Client: The target is the contact-dependent growth inhibition system immunity protein from Vibrio sp. MACH09, possibly one domain of it. What are the sequences, and where do the results come from?

Consultant: The target is: MSSVFKYLVESYFYQDWRYEYNSSKELIESFAMSEELDTVTEVKNELMTLSSTSVPPQGFINNLGGNFRPVSEGQSVEEWILMVIEQLDKKNTQSN
The starting minibinder is: SFFERLFRRIIRKYRKQISEKYEFKARVKFEVREEFREFGISPSERRALMQELNRLVEEVLREEERRRQ

Modelled complex:
């Protein structure tokens, strides 16, 4: 089954994503504005689950399709996941 | 408009081939970006057009959901 996180990676973190966005934060903000609330919520929930496991997500997150690594922006994988959750949570608050 | 017709053609083509929602949306975006590359569309115009594409894709998916109910 294709996960909604795989969709985010393939659709937004594509080969030329830096042509469209100046940072991964800006990309996530655009994802939250552009996608349906259900989709945004699904990504948030998947990341919350990943964040709560003791299994390191390093291979999964560090290989965001090969086109982005959190360390390129000075963040650990865990820091990046928390930043993304925070950004997506803003969409839920604003939509209500 | 030219881009709306292009987007609808790509959406229609790949909806027939790909039933899973997220795989379909990702393929459509990939194919549209390949067209932008061929047409030499500027960065700022690409971002606006991708927003229009996303609205159209969601409209098509919502219409499909309504028909099932």
């Amino acid at each position: 089954m294709s996960s909604v996180f795989k969709y985010l990676v393939e659709s937004y973190f594509y080969q030329d994503w830096r042509y469209e966005y100046n940072s991964s934060k800006e990309l996530i903000e655009s994802f939250a504005m552009s996608e349906e609330l259900d989709t945004v919520t699904e990504v948030k929930n998947e990341l919350m689950t990943l964040s709560s496991t003791s299994v390191p997500p390093q291979g999964f997150i560090n290989n965001l399709g090969g086109n982005f690594r959190p360390v390129s922006e000075g963040q650990s994988v865990e820091e990046w996941i928390l930043m993304v959750i925070e950004q997506l949570d803003k969409k839920n608050t604003q939509s209500n | 408009s030219f881009f709306e017709r292009l987007f609808r053609r790509i959406i229609r083509k790949y909806r027939k081939q790909i039933s899973e929602k997220y795989e379909f949306k990702a393929r459509v975006k990939f194919e549209v970006r390949e067209e932008f590359r061929e047409f030499g569309i500027s960065p700022s115009e690409r971002r606006a057009l991708m927003q229009e594409l996303n609205r159209l894709v969601e409209e098509v998916l919502r219409e499909e959901e309504r028909r099932r109910q």
Everything here is computed: a structure prediction model supplies the poses, and its interface score, not a laboratory assay, decides how each change is labelled.

Client: The first step changes R37, near the end of the binder's helix 2, to leucine. How would you describe the impact of R37L on binding?

Consultant: Negligible, most likely. The starting design stays as the parent. In it, binder R37 forms a salt bridge with target D16, a pairing of opposite charges. Leucine has no charge to offer, and L37 has no steady contact with the target. Meanwhile binder R46 picks up a hydrogen bond to target Y14, which may offset part of the loss. The inference is that the R37 salt bridge adds little to the predicted binding.

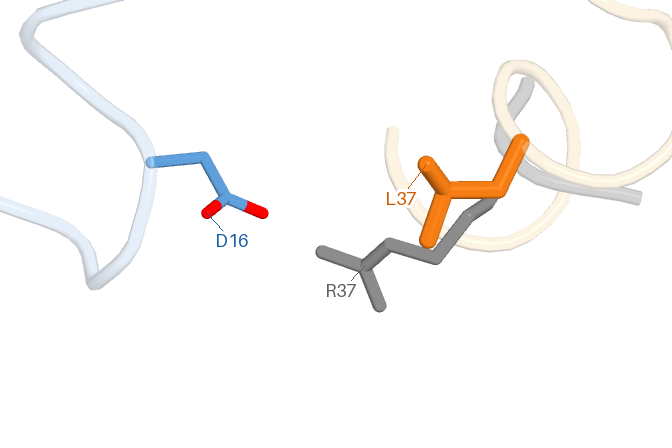
Close-up of R37L with target residue D16; the old side chain is gray, the new one orange and the target blue. These views use one predicted model apiece and draw its polar contacts as dashes; the text counts only contacts that most of the models share.

Client: The next step joins K29R, in the middle of helix 2, with S42G, in the loop before helix 3. Is K29R + S42G harmful or helpful to the complex with the target?

Consultant: Helpful, by a clear margin in the prediction, so this pair becomes the new parent. K29 hydrogen-bonds to target Y7 and Y12 and forms a salt bridge with target E35. R29 gives up that salt bridge, but it packs against both tyrosines and hydrogen-bonds to target S11. At position 42, serine has no steady contact and glycine has only a marginal one with target Y19.

Helix 3 shifts its contacts too. Binder R47 trades a salt bridge with target E26 for a hydrogen bond to the backbone of target E20, Q51 now packs on target S34, and N54 hydrogen-bonds to target Y12. A plausible reading is that arginine's larger, flat charged group suits the two tyrosines. But the mutations are made together, so neither can claim the gain.

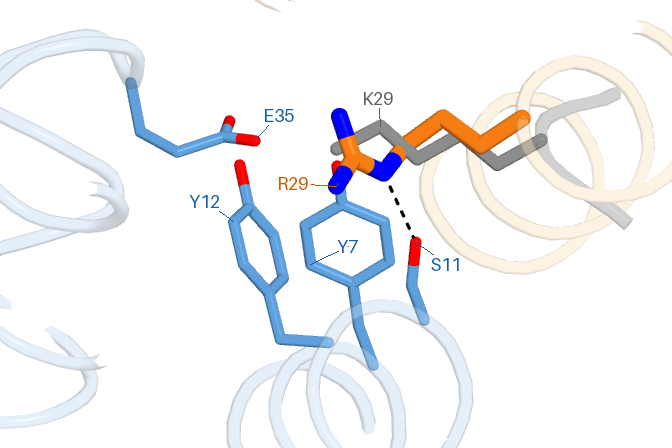
Close-up of K29R with target residues Y7, S11, Y12 and E35.

Client: E58 sits on helix 3, close to two target glutamates. Is the interaction with the target likely to be reinforced by E58R?

Consultant: No, it is likely undermined, and the predicted drop is large. The parent is kept. E58 packs on target E36 while its negative charge lies near those of target E35 and E36. On charge alone, arginine looks like the natural repair, and R58 does form a salt bridge with E36 and a hydrogen bond to the backbone of target S34.

Elsewhere on helix 3, though, Q51 no longer packs on S34 and N54 loses its hydrogen bond to E35. Those losses may contribute, but the contacts don't really explain so large a fall. Fixing a local charge clash doesn't guarantee a better interface.

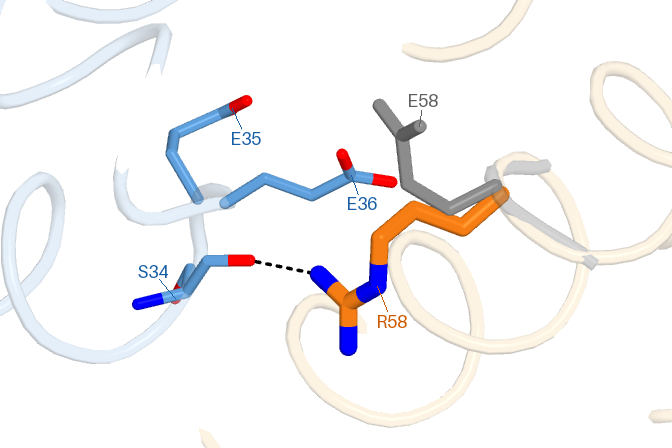
Close-up of E58R with target residues S34, E35 and E36.

Client: Now two changes on helix 3: P43E, at its start, and M50F, further along. Does P43E + M50F bring about stronger binding than that of the parent?

Consultant: No, binding is predicted to weaken, and by a lot. The parent carries on unchanged. P43 packs on target Y19. E43 leaves that tyrosine, packs on target E20 instead and brings its negative charge close to target E26. Position 50 hardly changes, with only a marginal contact to E20 before and after.

There are losses on helix 2 as well: Y22 gives up its packing and hydrogen bond to target T39, and R29 stops packing on target Y7. New contacts, R29 to target Y12 and R47 to E26, don't make up for this. Placing an acid among target acids is a likely part of the problem, but the step can't separate it from M50F.

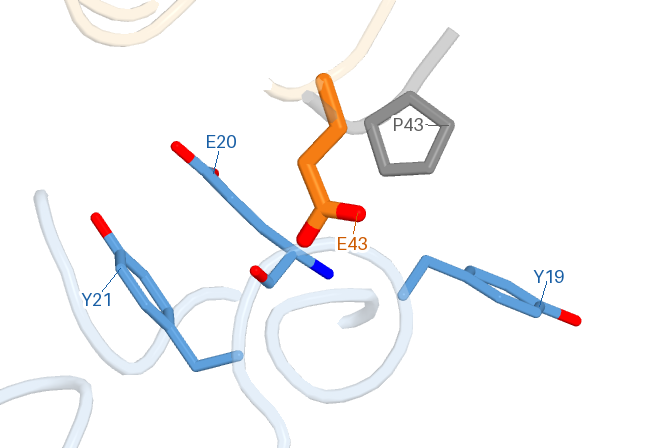
Close-up of P43E with target residues Y19, E20 and Y21.

Client: Next is R47, on helix 3, facing target E20 and Y21. I only have budget for variants that improve binding. Does R47Y qualify?

Consultant: It doesn't; predicted binding goes down sharply, and the parent stays. R47 hydrogen-bonds to the backbone of target E20 and packs on target Y21. Y47 keeps the packing on Y21 but loses the hydrogen bond.

Further along the helix, Q51 no longer packs on target S34, and N54 loses its hydrogen bonds to target Y12 and to the backbone of S34. R29 gains one to the backbone of target S11, which is evidently not enough. Stacking one aromatic ring near another seems a poor substitute here for arginine's positive charge and hydrogen bonding beside an acidic residue.

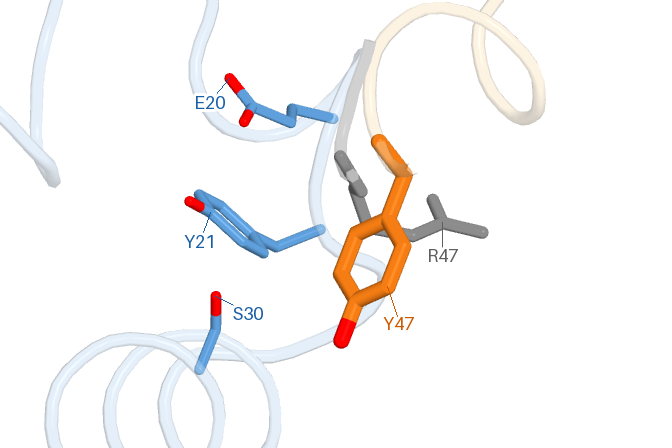
Close-up of R47Y with target residues E20, Y21 and S30.

Client: The neighboring residue, R46, packs on target Y19. Rate R46Q as positive, negative, or null for affinity.

Consultant: Positive, most likely, and plainly so. R46Q joins K29R and S42G in the new parent. R46 only packs on Y19. Q46 keeps that contact, also packs on target E20, and hydrogen-bonds to both target Y14 and E20. The backbone of binder I41, in the nearby loop, adds a hydrogen bond to Y19.

This mutation is tested alone, so the predicted gain belongs to it. The likely reason is that an uncharged amide can hydrogen-bond to both a tyrosine and a glutamate, so this position doesn't need a positive charge even with an acid nearby.

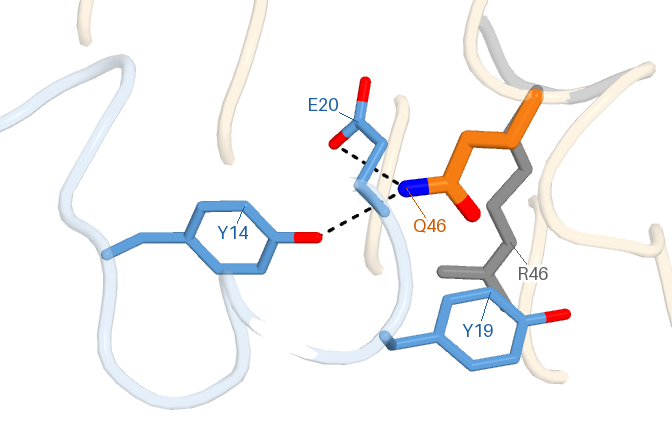
Close-up of R46Q with target residues Y14, Y19 and E20.

Client: E31 is on helix 2 but has no steady contact with the target. How would you describe the impact of E31Q on binding?

Consultant: Negligible, most likely, so the parent stands. Glutamine removes the negative charge, yet position 31 is as free of target contact after the change as before. The one difference at the interface is a hydrogen bond from binder Y22 to target E42. A residue that doesn't touch the target has little direct way to alter binding, which fits the flat result.

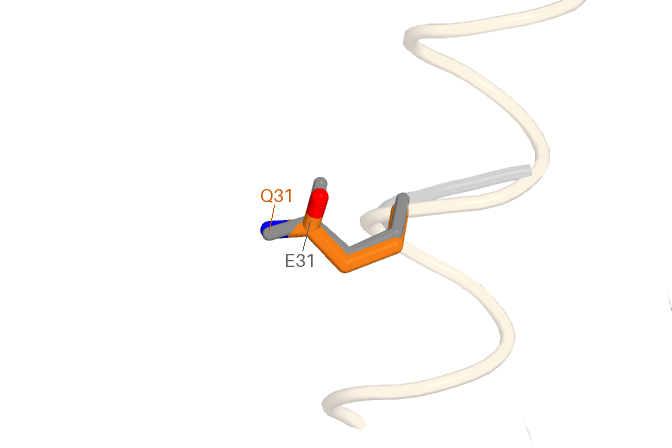
Close-up of E31Q, with no target residue close enough to be drawn.

Client: The next step pairs Q17R, on helix 1, with E58N, at the helix 3 position seen earlier. Is Q17R + E58N harmful or helpful to the complex with the target?

Consultant: Neither; it is predicted to be roughly neutral, and the parent is retained. Position 17 has no steady target contact with either side chain. N58 still packs on target E36, as E58 does, but no longer places a negative charge beside target E35 and E36. Y22 gains a hydrogen bond to target E42, and R29 gains one to the backbone of S11.

Removing the like charge therefore brings no visible benefit in this pairing, though the pair alone can't rule out two small effects that cancel.

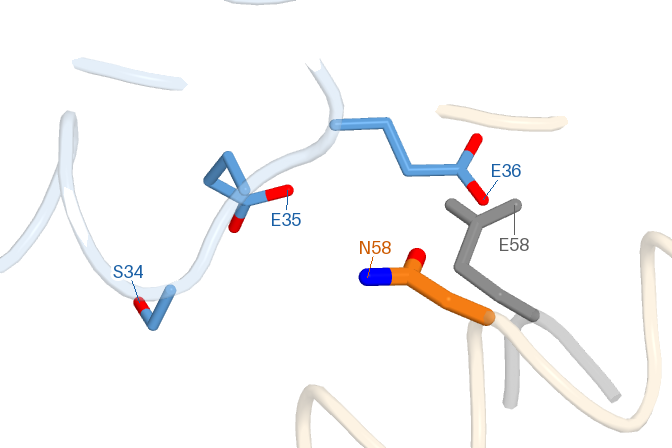
Close-up of E58N, from the step with Q17R, showing target residues S34, E35 and E36.

Client: Here E58N comes with V28A, a smaller side chain on helix 2. Is the interaction with the target likely to be reinforced by V28A + E58N?

Consultant: No, it is likely left as is, and so is the parent. Neither valine nor alanine at position 28 has a steady contact with the target. N58 again keeps the packing on target E36 without the nearby like charge. This time N54 loses its hydrogen bond to the backbone of target S34, with no measurable penalty in the prediction. That hints that this hydrogen bond isn't essential.

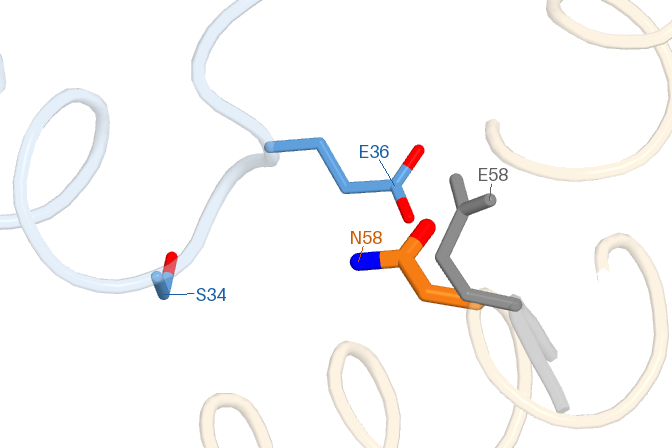
Close-up of E58N, from the step with V28A, showing target residues S34 and E36.

Client: That leads to N54 itself, which hydrogen-bonds to target Y12, to E35 and to the backbone of S34. Does N54V bring about stronger binding than that of the parent?

Consultant: No; predicted binding matches the parent, which remains in place. Valine can't form those side-chain hydrogen bonds, and all of them go. In return V54 packs on target S34 and E35, and R29 gains a hydrogen bond to the backbone of target S11.

The inference is that packing by a small nonpolar side chain can roughly stand in for the polar contacts here. A long list of hydrogen bonds doesn't prove that a residue is indispensable.

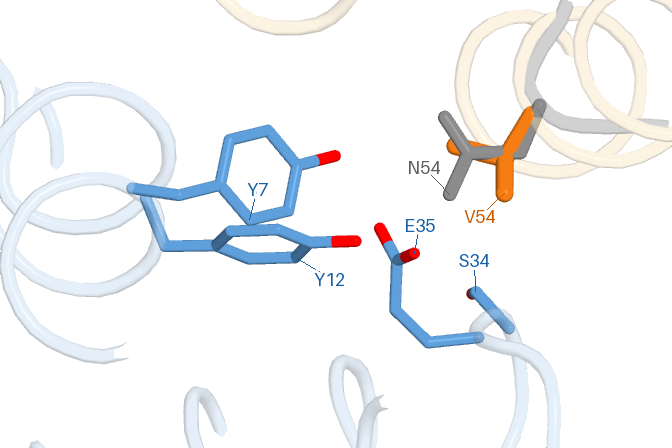
Close-up of N54V with target residues Y7, Y12, S34 and E35.

Client: R33, on helix 2, reaches target S11, Y14 and E20. I only have budget for variants that improve binding. Does R33A qualify?

Consultant: It doesn't; predicted binding falls steeply, and the parent is kept. R33 forms a salt bridge with E20, hydrogen-bonds to the backbone of S11 and packs on Y14. Alanine is too short and too plain to do any of this, and A33 has no steady target contact.

On helix 3, Q46 stops packing on target Y19 and R47 stops packing on E20. A new hydrogen bond from Y22 to target E42 doesn't compensate. With a single mutation and this much lost, the likely explanation is simple: arginine's charge and reach matter at position 33.

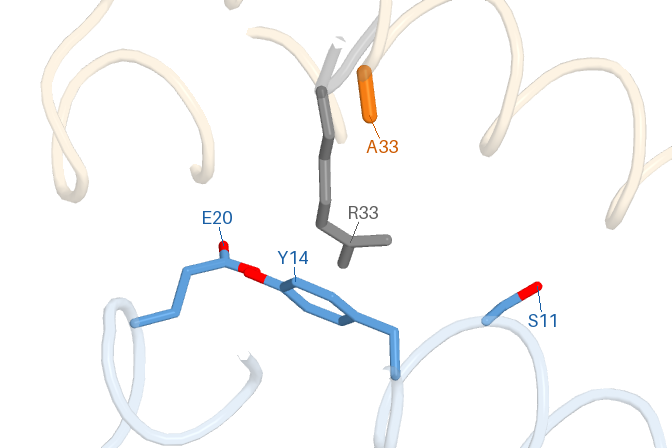
Close-up of R33A with target residues S11, Y14 and E20.

Client: Now two nonpolar replacements on helix 3, Q51I and N54V, facing target M33 and S34. Rate Q51I + N54V as positive, negative, or null for affinity.

Consultant: Null, most likely, so the parent doesn't change. Q51 makes only marginal contact with target S30, M33 and S34, whereas I51 packs on M33 and S34. V54 swaps its hydrogen bonds for packing on S34 and E35, as it does alone. R29 and R55 each gain a hydrogen bond to the target's backbone, at S11 and M33 respectively, while R47 loses its packing on target E20.

Since N54V alone is also flat, adding isoleucine appears to bring no clear benefit, despite its better packing.

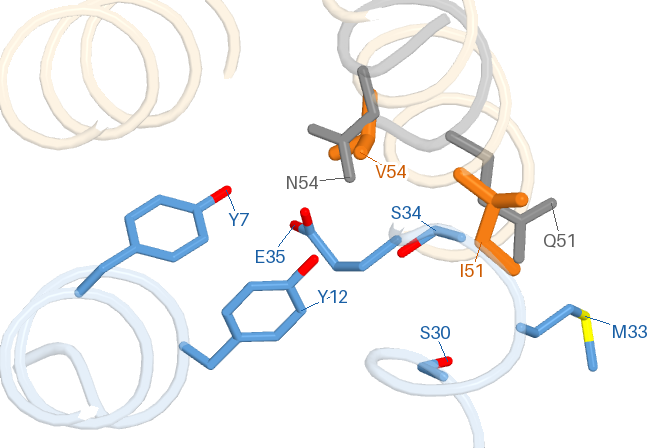
Close-up of Q51I and N54V with target residues Y7, Y12, S30, M33, S34 and E35.

Client: What about the helix 3 mutation E58N without a partner? How would you describe the impact of E58N on binding?

Consultant: Negligible, most likely, and the parent stays. N58 packs on target E36 just as E58 does, and the like charge near E35 and E36 is gone. R29 also gains a hydrogen bond to the backbone of target S11. This isolates the mutation: relieving that repulsion is not predicted to help noticeably, perhaps because the glutamate costs little where it sits.

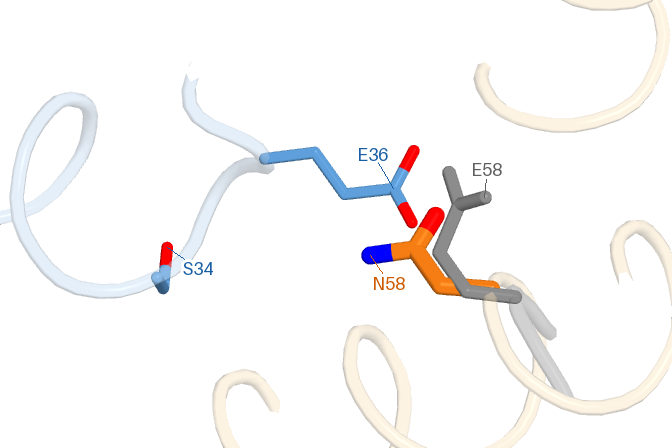
Close-up of E58N on its own with target residues S34 and E36.

Client: E58N returns with R55L, also on helix 3. Is R55L + E58N harmful or helpful to the complex with the target?

Consultant: Neither; the prediction is roughly neutral, and the parent holds. Position 55 has no steady target contact as arginine or as leucine. N58 behaves as it does alone, packing on target E36 without the like charge. Nothing in the contacts suggests that the two changes reinforce each other.

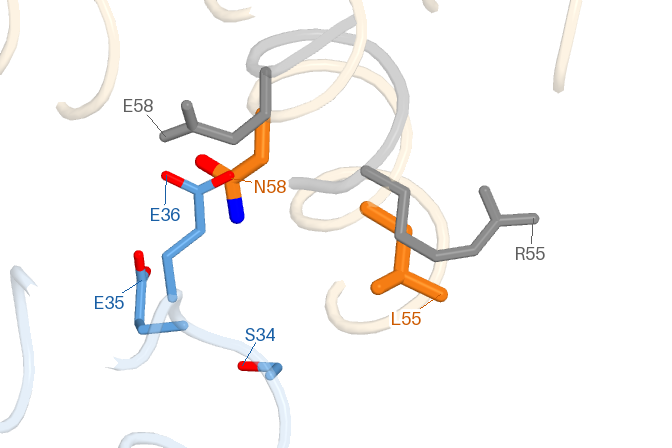
Close-up of E58N and R55L with target residues S34, E35 and E36.

Client: The next step changes two helix 2 residues that touch the target, K25P and R33Y. Is the interaction with the target likely to be reinforced by K25P + R33Y?

Consultant: No, it is likely undermined, and severely. The parent is unchanged. K25 packs on target Y7 and forms a salt bridge with target E35, while R33 holds E20, S11 and Y14 as described before. For the double mutant the model can't settle on a reliable binding arrangement, so no new contacts can be read.

Proline is a poor fit inside a helix, and tyrosine lacks arginine's positive charge. Either could contribute, and the step doesn't divide the blame. The separate R33A result does show that losing this arginine can be costly by itself.

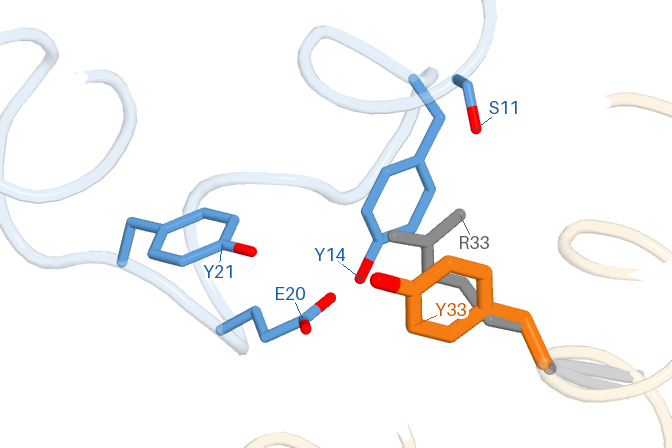
Close-up of R33Y, laid onto the parent's pose, with target residues S11, Y14, E20 and Y21.

Client: At the end of helix 2, E38A and F39L are made together. Does E38A + F39L bring about stronger binding than that of the parent?

Consultant: No; predicted binding matches the parent, which is carried on. Neither residue has a steady contact with the target, before or after. The step removes a charge at 38 and an aromatic ring at 39, and the interface shows no response to either.

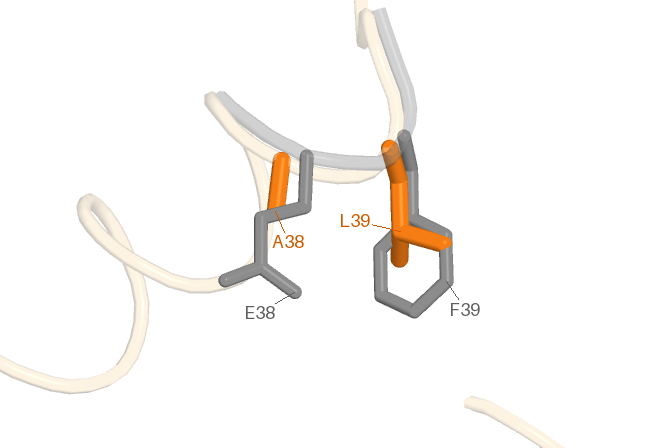
Close-up of E38A and F39L, with no target residue close enough to be drawn.

Client: F7 is on helix 1, away from the target. I only have budget for variants that improve binding. Does F7L qualify?

Consultant: It doesn't; binding is predicted to be flat, and the parent remains. Phenylalanine and leucine are both nonpolar, and neither touches the target from position 7. The swap keeps the greasy character while losing the ring, which appears to be tolerated.

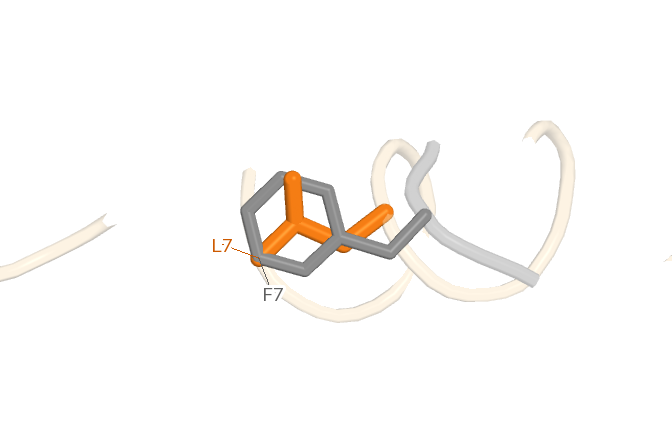
Close-up of F7L, with no target residue close enough to be drawn.

Client: R55L appears again, now without E58N. Rate R55L as positive, negative, or null for affinity.

Consultant: Null, most likely, with no change of parent. Neither R55 nor L55 has a steady target contact, so losing the positive charge here has no evident direct effect. Compare R33 and R47: an arginine matters for what it reaches, not merely for being an arginine.

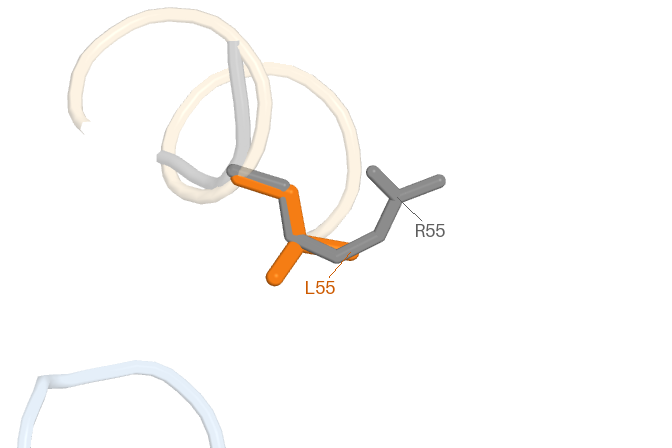
Close-up of R55L, with no target residue close enough to be drawn.

Client: And F39L alone, without E38A? How would you describe the impact of F39L on binding?

Consultant: Negligible, most likely, so the parent is still in place. Position 39 is clear of the target with either side chain, and leucine keeps it nonpolar. The flat result agrees with the one seen alongside E38A.

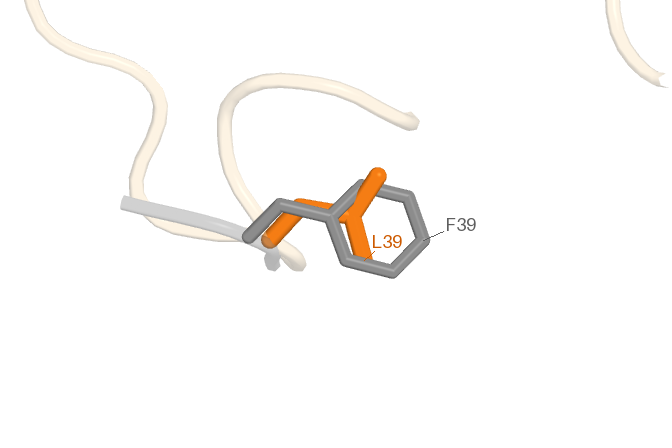
Close-up of F39L, with no target residue close enough to be drawn.

Client: Which design comes out best overall?

Consultant: The parent that stands at the end, which is the starting design with K29R, S42G and R46Q. It is predicted to be far better than the start, with a confident modelled interface, though whether it really binds is unknown.
The final sequence is: SFFERLFRRIIRKYRKQISEKYEFKARVRFEVREEFREFGIGPSEQRALMQELNRLVEEVLREEERRRQ

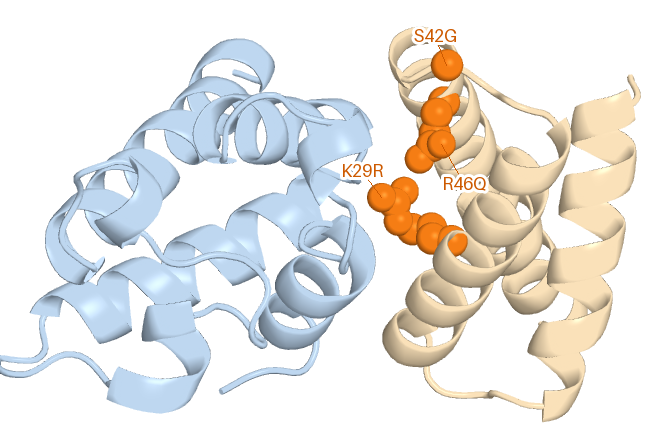
The whole final complex, with the target in pale blue, the binder in pale orange and the side chains that differ from the start as orange spheres.

Client: What does this target want from a binder, then?

Consultant: The predictions favor a helix 2 that presents positive charge to a surface of tyrosines and acids. Position 33 has the clearest case: arginine engages target E20, S11 and Y14, and alanine is heavily penalized. Position 29 looks well served by arginine against target Y7 and Y12, although that change is only seen together with S42G. Y22, K25 and A26 also line this surface, around Y7, but none of them is tested alone.

On helix 3, the predictions favor arginine at 47, where tyrosine does badly, and glutamine at 46, where a neutral hydrogen-bonding side chain outdoes arginine beside target Y14, Y19 and E20. Proline at 43 packs on Y19 and seems worth keeping, with the caution that its replacement by glutamate is tested only alongside M50F.

Other contact positions are more forgiving. Position 54 accepts asparagine or valine, 37 accepts arginine or leucine, and 58 accepts glutamate or asparagine but not arginine, for reasons the contacts leave unclear.

The predictions advise against stripping the positive charge from 33 or 47, and they raise suspicion of new acids near target E20 and E26 and of proline within helix 2. They also show little return from changing residues that never reach the target.